Nanobody variants modeled against a DUF7489 domain-containing protein

A glycine, set between a glutamate and a valine on a strand, left a gap among the side chains of the site examined here. The target was a DUF7489 domain-containing protein from Actinomycetes, and the binder was a nanobody (VHH) of 121 residues. All structures were computed, and every statement about binding is a prediction from the modeled interface, not a measurement.

Target sequence: MSDSWEGVVLRKSRGLLDGSNLYRRLTIRLADGTAVKVRVDRDVWNNVTVGDTVSKAPGRKPVIVD

Starting nanobody: EVQLLESGGGLVQPGGSLRLSCAASGFTFNFPAESWVRQAPGKGPEWVSGIFKSSNRIYYADSVKGRFTISRDNSKNTLYLQMNSLRAEDTAVYYCARIAVGEDKVPRDYRGQGTLVTVSS

The predicted pose of the binder on its target:
């Protein structure tokens, strides 16, 4: 998985790891049909909706592609 | 419910061309991701090409780059695969695979029944 990708959000999930810093993940359908889980920070996770197309550039946070 | 229907397959000689179509019918939704997958006899599925609607970015498997072109017609909600310089190893059932997102915002994967492409002298 490169530091650059594009995909459709299939699922949002979070785990209880510690009190204030939950693991937040998106399950992303990539162009080649595979699905990957990516860890995102709280602001990205809160603003992304299942079904969104999301793009990640190297060194930058994932953003919704409108 | 979305139904996908592939067409355009057939028998063609090596070096020939075919154009596959994938028409969507039923309840029409947004299709943020669309692709072609093929399955040769006795083999597992192989991803061929894909497109993301929002970015218009197009991706190809190395085995088809320069020979195949994916495209879509938004007015007809139809996905295409132009296949040129066909080879015997391109023989497979070709499936259109599309993610639909409707009013409930739940992404669903759809795949048609496939169209057979046979490349043989």
């Amino acid at each position: 998985m490169s530091d650059s990708w594009e995909g459709v959000v299939l699922r949002k999930s979070r785990g209880l790891l510690d009190g204030s810093n939950l693991y937040r993940r998106l399950t992303i359908r990539l162009a080649d049909g595979t699905a990957v889980k990516v860890r995102v920070d709280r602001d990205v996770w809160n603003n992304v909706t299942v079904g969104d197309t999301v793009s990640k550039a190297p060194g930058r946070k994932p953003v919704i592609v409108d | 419910e979305v139904q996908l229907l592939e067409s355009g397959g057939g028998l063609v000689q090596p070096g020939g061309s075919l154009r596959l179509s994938c028409a969507a019918s039923g309840f029409t939704f947004n299709f943020p991701a669309e692709s072609w997958v093929r399955q040769a006899p006795g083999k597992g599925p192989e991803w061929v090409s894909g497109i993301f609607k929002s970015s218009n970015r197009i991706y190809y498997a190395d085995s088809v780059k320069g020979r195949f072109t994916i495209s879509r017609d938004n007015s007809k909600n139809t996905l295409y695969l132009q296949m040129n310089s066909l080879r015997a190893e391109d023989t497979a059932v070709y499936y259109c695979a599309r993610i639909a997102v409707g009013e409930d915002k739940v992404p669903r994967d759809y795949r048609g029944q496939g169209t057979l492409v046979t490349v043989s002298s």

Residues were numbered sequentially along each chain, not by an antibody scheme. In the starting model, CDR2 of the binder laid F52 over target G7 and its neighbors, while binder S55, R57 and Y59 gathered around target E6. Framework W47 hydrogen-bonded to the backbone of target A31, and CDR3 reached target L10, R29, V50 and G51. Each design was compared with its parent, the best design up to that point.

Mutation of F to Q at position 52 in CDR2 was predicted to impair binding severely. The phenylalanine had rested against target E6, G7, V8, L30 and A31, whereas the glutamine design could not be placed reliably on the target. A flat ring probably suited the opening over the glycine in a way that a flexible, polar amide could not. The parent was kept.

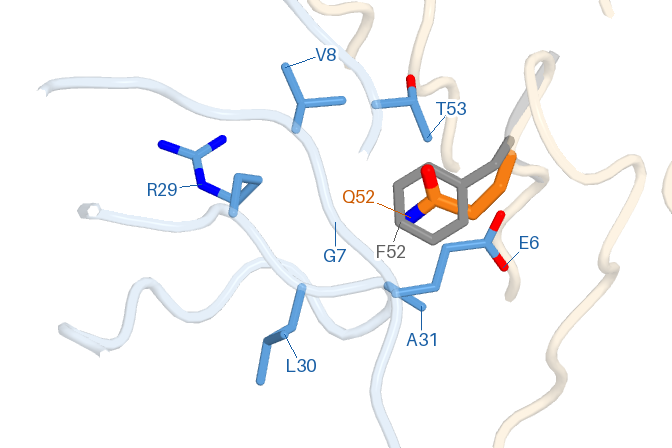
F to Q at position 52, laid onto the parent's pose near target E6, G7, V8, L30 and A31, with the old side chain gray, the new one orange and target residues blue. Throughout, dashed lines are the polar contacts of just the one model drawn; the text goes by what most predictions agree on, which may be fewer bonds.

With S to G at position 54, also in CDR2, computed binding went up. The serine had contacted target T53 and V65 and hydrogen-bonded to the V65 backbone; the glycine only grazed T53, V65 and D66. These thinner contacts did not explain the gain, although extra backbone freedom may have eased the loop. This design became the parent.

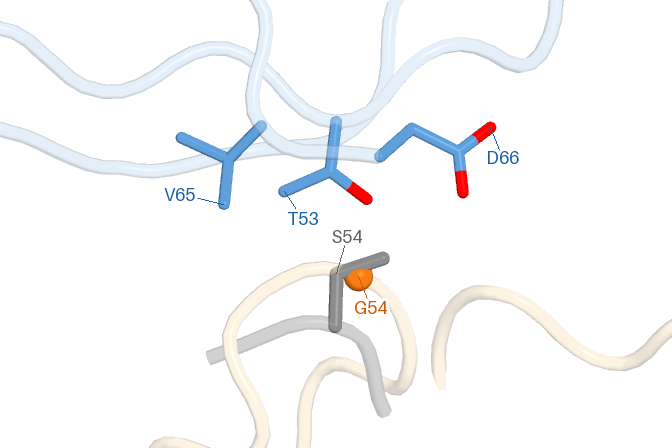
S to G at position 54, beside target T53, V65 and D66.

The design with A to L at position 33 in CDR1 outperformed its parent in silico by a wide margin. The alanine had touched target V8, while the leucine lay against target A31, and binder V101 now packed against both target V50 and G51. The larger nonpolar side chain plausibly filled spare room and helped seat the neighboring CDR3. The mutation was carried forward.

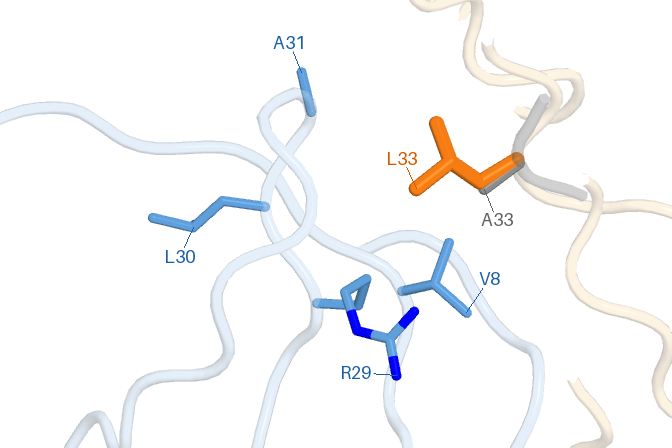
A to L at position 33, with target V8, R29, L30 and A31.

Changing G to D at position 102 in CDR3 left computed binding about the same. Neither residue made a lasting contact with the target, so the added charge presumably had no partner to attract or repel. The parent stayed in place.

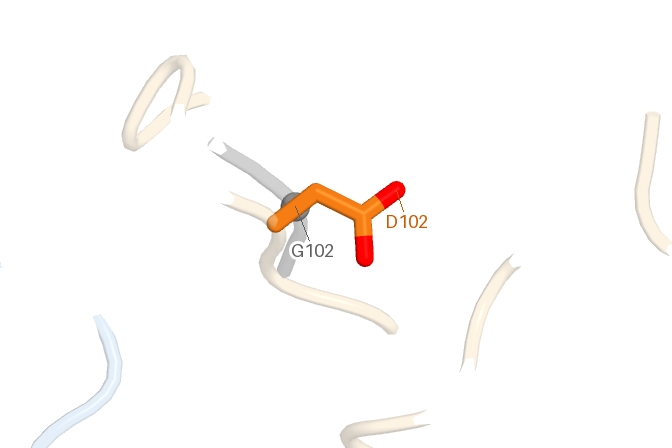
G to D at position 102, with no target residue near enough to be drawn.

P to L at position 32 in CDR1 gave a far poorer predicted binder and was not retained. The leucine kept the proline's contact with target V8 and also reached target G51, but binder V101 lost its packing against target V50 and G51. The branched side chain may have crowded CDR3 away from that patch, costing more than the new contact was worth.

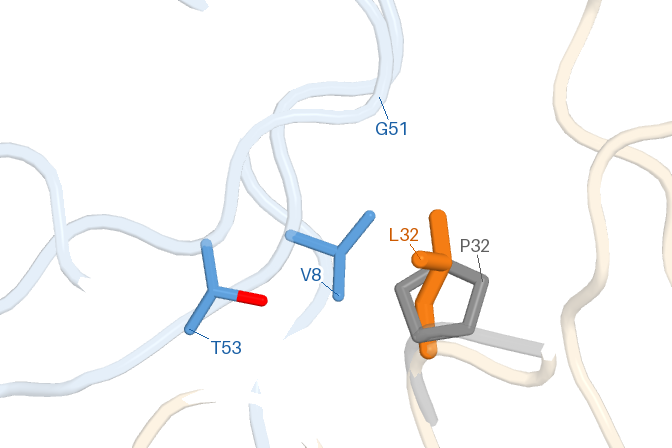
P to L at position 32, near target V8, G51 and T53.

The design with K to V at position 105 in CDR3 roughly matched its parent in silico. The lysine had only brushed target T49 and V50. The valine settled against V50, but binder V101 lost its own contact with that residue, suggesting that one nonpolar contact had merely replaced another. The lysine was kept.

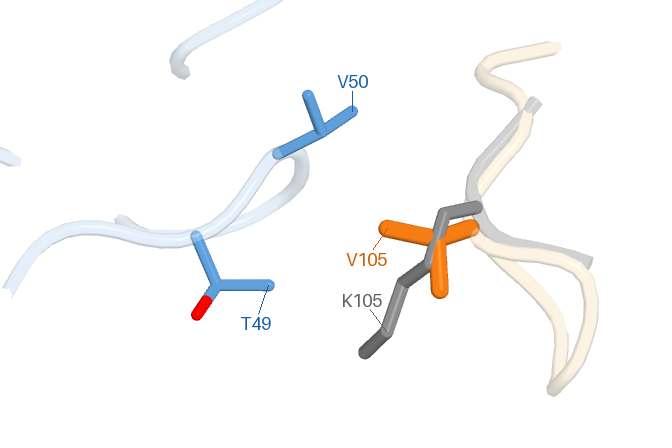
K to V at position 105, next to target T49 and V50.

Two mutations together, G to S at position 54 in CDR2 and I to L at position 99 in CDR3, were predicted to improve binding. The restored serine packed against target V65, which the glycine had only skimmed. The isoleucine had contacted target R29 alone, whereas the leucine reached V8 and L10 as well. Because leucine branches farther from the backbone, it may have fitted this nonpolar strand surface better. Serine had earlier fared worse than glycine, which pointed toward the leucine, but neither mutation was tested alone on this parent. Both passed into the new parent.

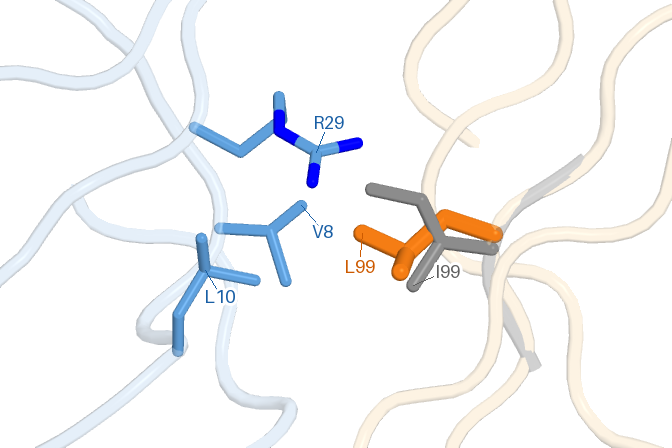
I to L at position 99, with target V8, L10 and R29.

S to N at position 54 made no appreciable difference to predicted binding. The asparagine kept the serine's contact with target V65, hydrogen-bonded to its backbone and extended to target D66. As with glycine, the extent of contact at this position was a poor guide to the outcome. The parent was unchanged.

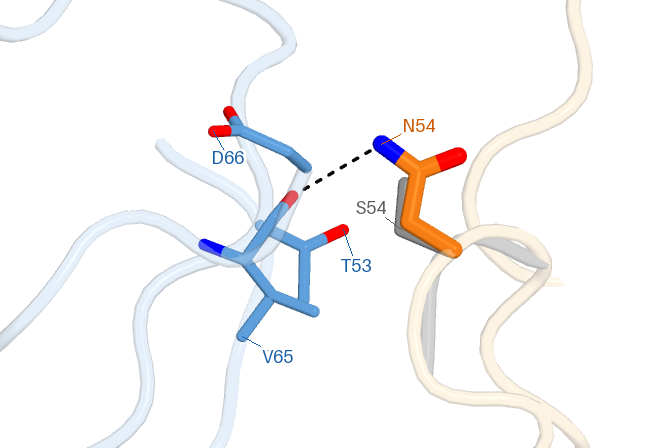
S to N at position 54, beside target T53, V65 and D66.

Computed binding held about level after mutation of D to Q at position 109 in CDR3. The aspartate's salt bridge to target R29 gave way to a hydrogen bond from the glutamine. A neutral polar partner thus appeared to serve the arginine about as well as a charged one. The aspartate remained.

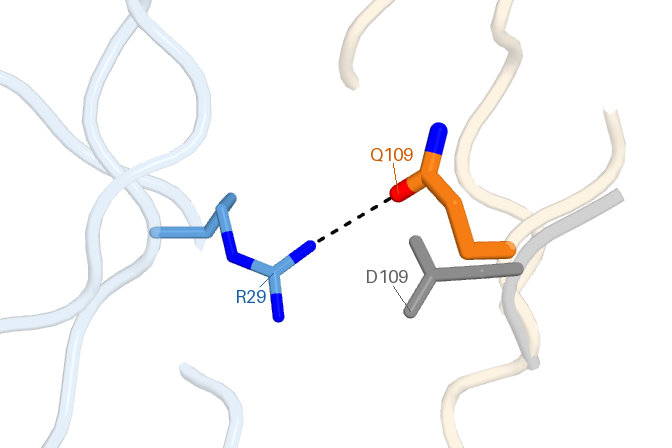
D to Q at position 109, with target R29.

K to A at position 105 produced neither a better nor a poorer predicted binder and was not adopted. The lysine's glancing contacts with target T49 and V50 shrank to a faint one with V50, consistent with a side chain that contributed little. Elsewhere, the hydrogen bond from binder R57 to target S55 disappeared without evident cost.

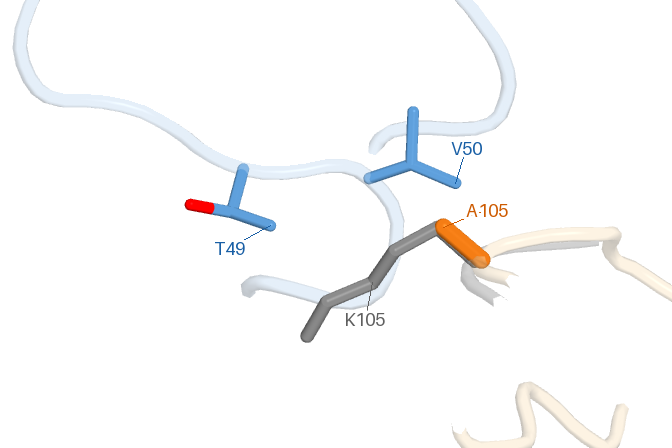
K to A at position 105, near target T49 and V50.

With R to F at position 57 in CDR2, computed binding went down. In the parent, the arginine lay along target E6, formed a salt bridge with it and hydrogen-bonded to target S55. The phenylalanine preserved only the packing against E6, and a new contact between binder L33 and target R29 did not make up the difference. Losing the positive charge beside the glutamate was the likeliest cause, and the parent was kept.

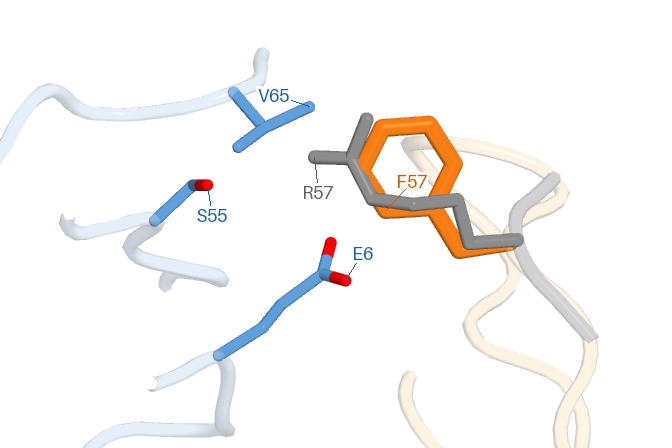
R to F at position 57, with target E6, S55 and V65.

The design combining F to S at position 52 and R to N at position 57 greatly underperformed its parent in silico and was set aside. Of the ring's contacts with target E6, G7, V8, A31 and T53, the serine retained only E6. The asparagine traded the arginine's salt bridge for hydrogen bonds to the backbone of target S4 and E6 and contact with target W5. The pose shifted, bringing CDR1 into new contacts, while binder W47 lost its packing on target A31, binder S54 left target V65 and binder S55 lost its hydrogen bond to target E6. Removal of the ring probably contributed, but the effects of the two mutations could not be separated.

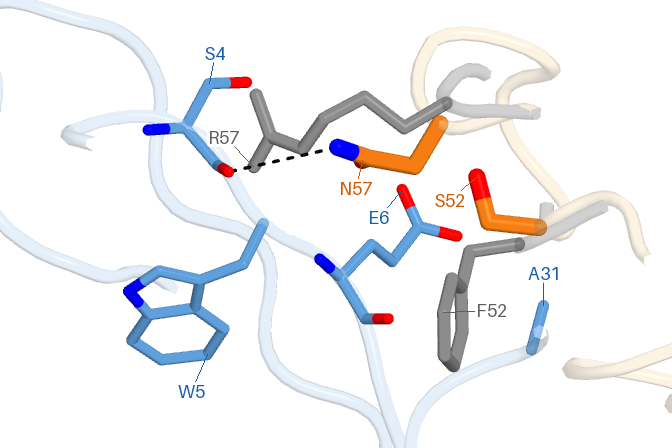
F to S at position 52 and R to N at position 57, with the parent laid onto the new pose near target S4, W5, E6 and A31.

P to M at position 32 was predicted to leave binding essentially unchanged. Like the proline, the methionine rested on target V8, and unlike the earlier leucine it did not cost binder V101 its contacts. An unbranched, flexible chain could perhaps bend out of the way, implying that shape mattered more than size here. The proline stayed.

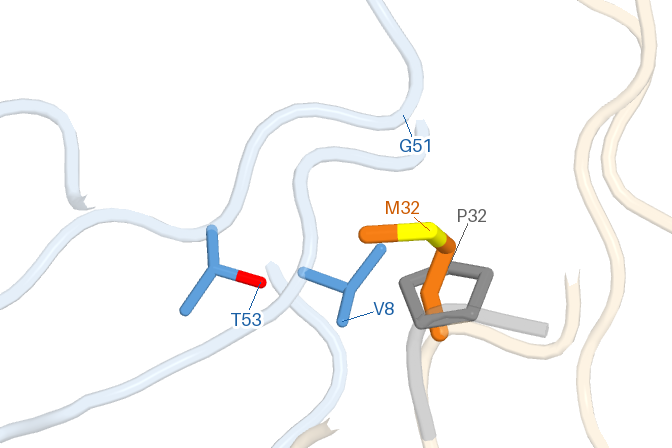
P to M at position 32, near target V8, G51 and T53.

Mutation of F to N at position 52 sent computed binding sharply down. A hydrogen bond to target E6 replaced the ring's broad packing, and the binder changed pose. Binder L33 gained contacts with target V8, R29 and L30, but binder W47 lost both its hydrogen bond and its packing at target A31, and binder S54 lost contact with target V65. This single mutation supported the inference that the ring held the surrounding interface in register. The parent was retained.

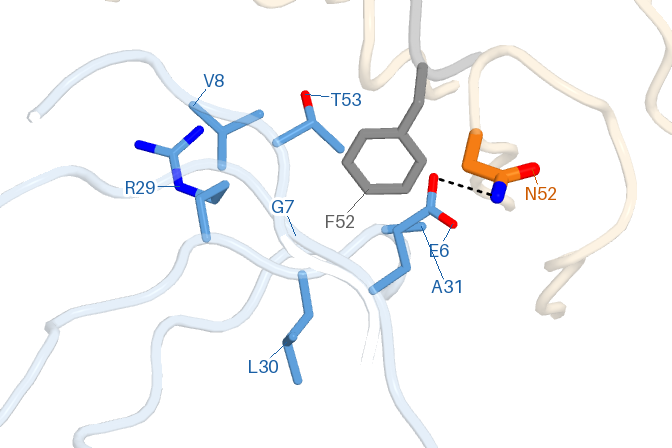
F to N at position 52, among target E6, G7, V8, A31 and T53.

Pairing R to W at position 57 in CDR2 with V to L at position 101 in CDR3 yielded a much poorer predicted binder. The tryptophan spread over target E6, S55 and V65 without the arginine's salt bridge or hydrogen bond, and binder S55 no longer bonded to target E6. The leucine kept the valine's contact with target G51 but not V50, while binder L33 gained one with target R29. Weaker polar pairing around the glutamate, a poorer fit in CDR3, or both could have been responsible. Neither mutation was carried forward.

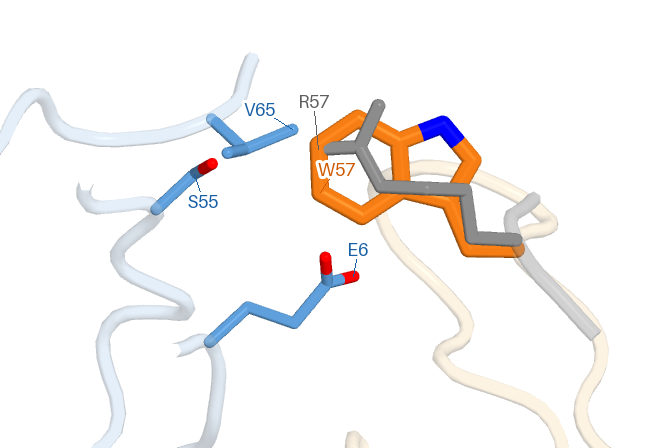
R to W at position 57, with target E6, S55 and V65.

The design with K to N at position 105 performed on a par with its parent in silico and did not replace it. The asparagine, like the lysine, made only marginal contact with target T49 and V50, as might be expected at the rim of an interface.

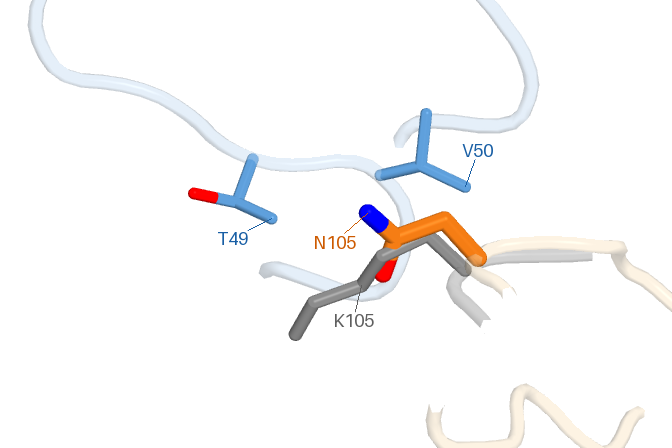
K to N at position 105, beside target T49 and V50.

The best design overall differed from the start by A to L at position 33 and I to L at position 99, position 54 having returned to serine. It was a far better predicted binder than the starting nanobody, and its interface was modeled with confidence.

Best design: EVQLLESGGGLVQPGGSLRLSCAASGFTFNFPLESWVRQAPGKGPEWVSGIFKSSNRIYYADSVKGRFTISRDNSKNTLYLQMNSLRAEDTAVYYCARLAVGEDKVPRDYRGQGTLVTVSS

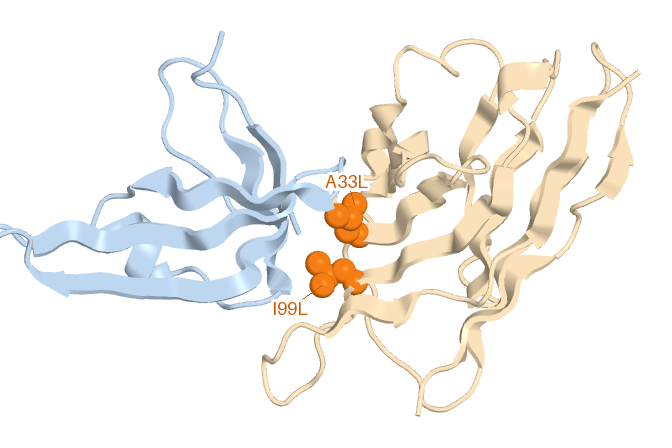
The whole final complex, with the target pale blue, the binder pale orange and the side chains that differ from the start as orange spheres.

Taken together, the predictions favored a nonpolar core over the target's strands, bordered by polar partners. In the binder, that core comprised an aromatic F52 over target G7 and V8, leucine at position 33 against target A31 and, less directly tested, leucine at position 99 across target V8, L10 and R29. Binder W47 flanked it at target A31 and D32, while binder V101 and P107 covered the patch around target V50. The preferred setting for target E6 was a positively charged R57 with hydrogen bonds from binder S55 and Y59, and target R29 accepted either aspartate or glutamine at binder position 109. Binder positions 102 and 105 tolerated every mutation tried, and position 54 accommodated small or polar residues, with glycine ahead of serine in the only direct comparison. The predictions disfavored polar replacements for F52, an aromatic residue in place of R57, and leucine at position 32, whose added contact came at a neighbor's expense.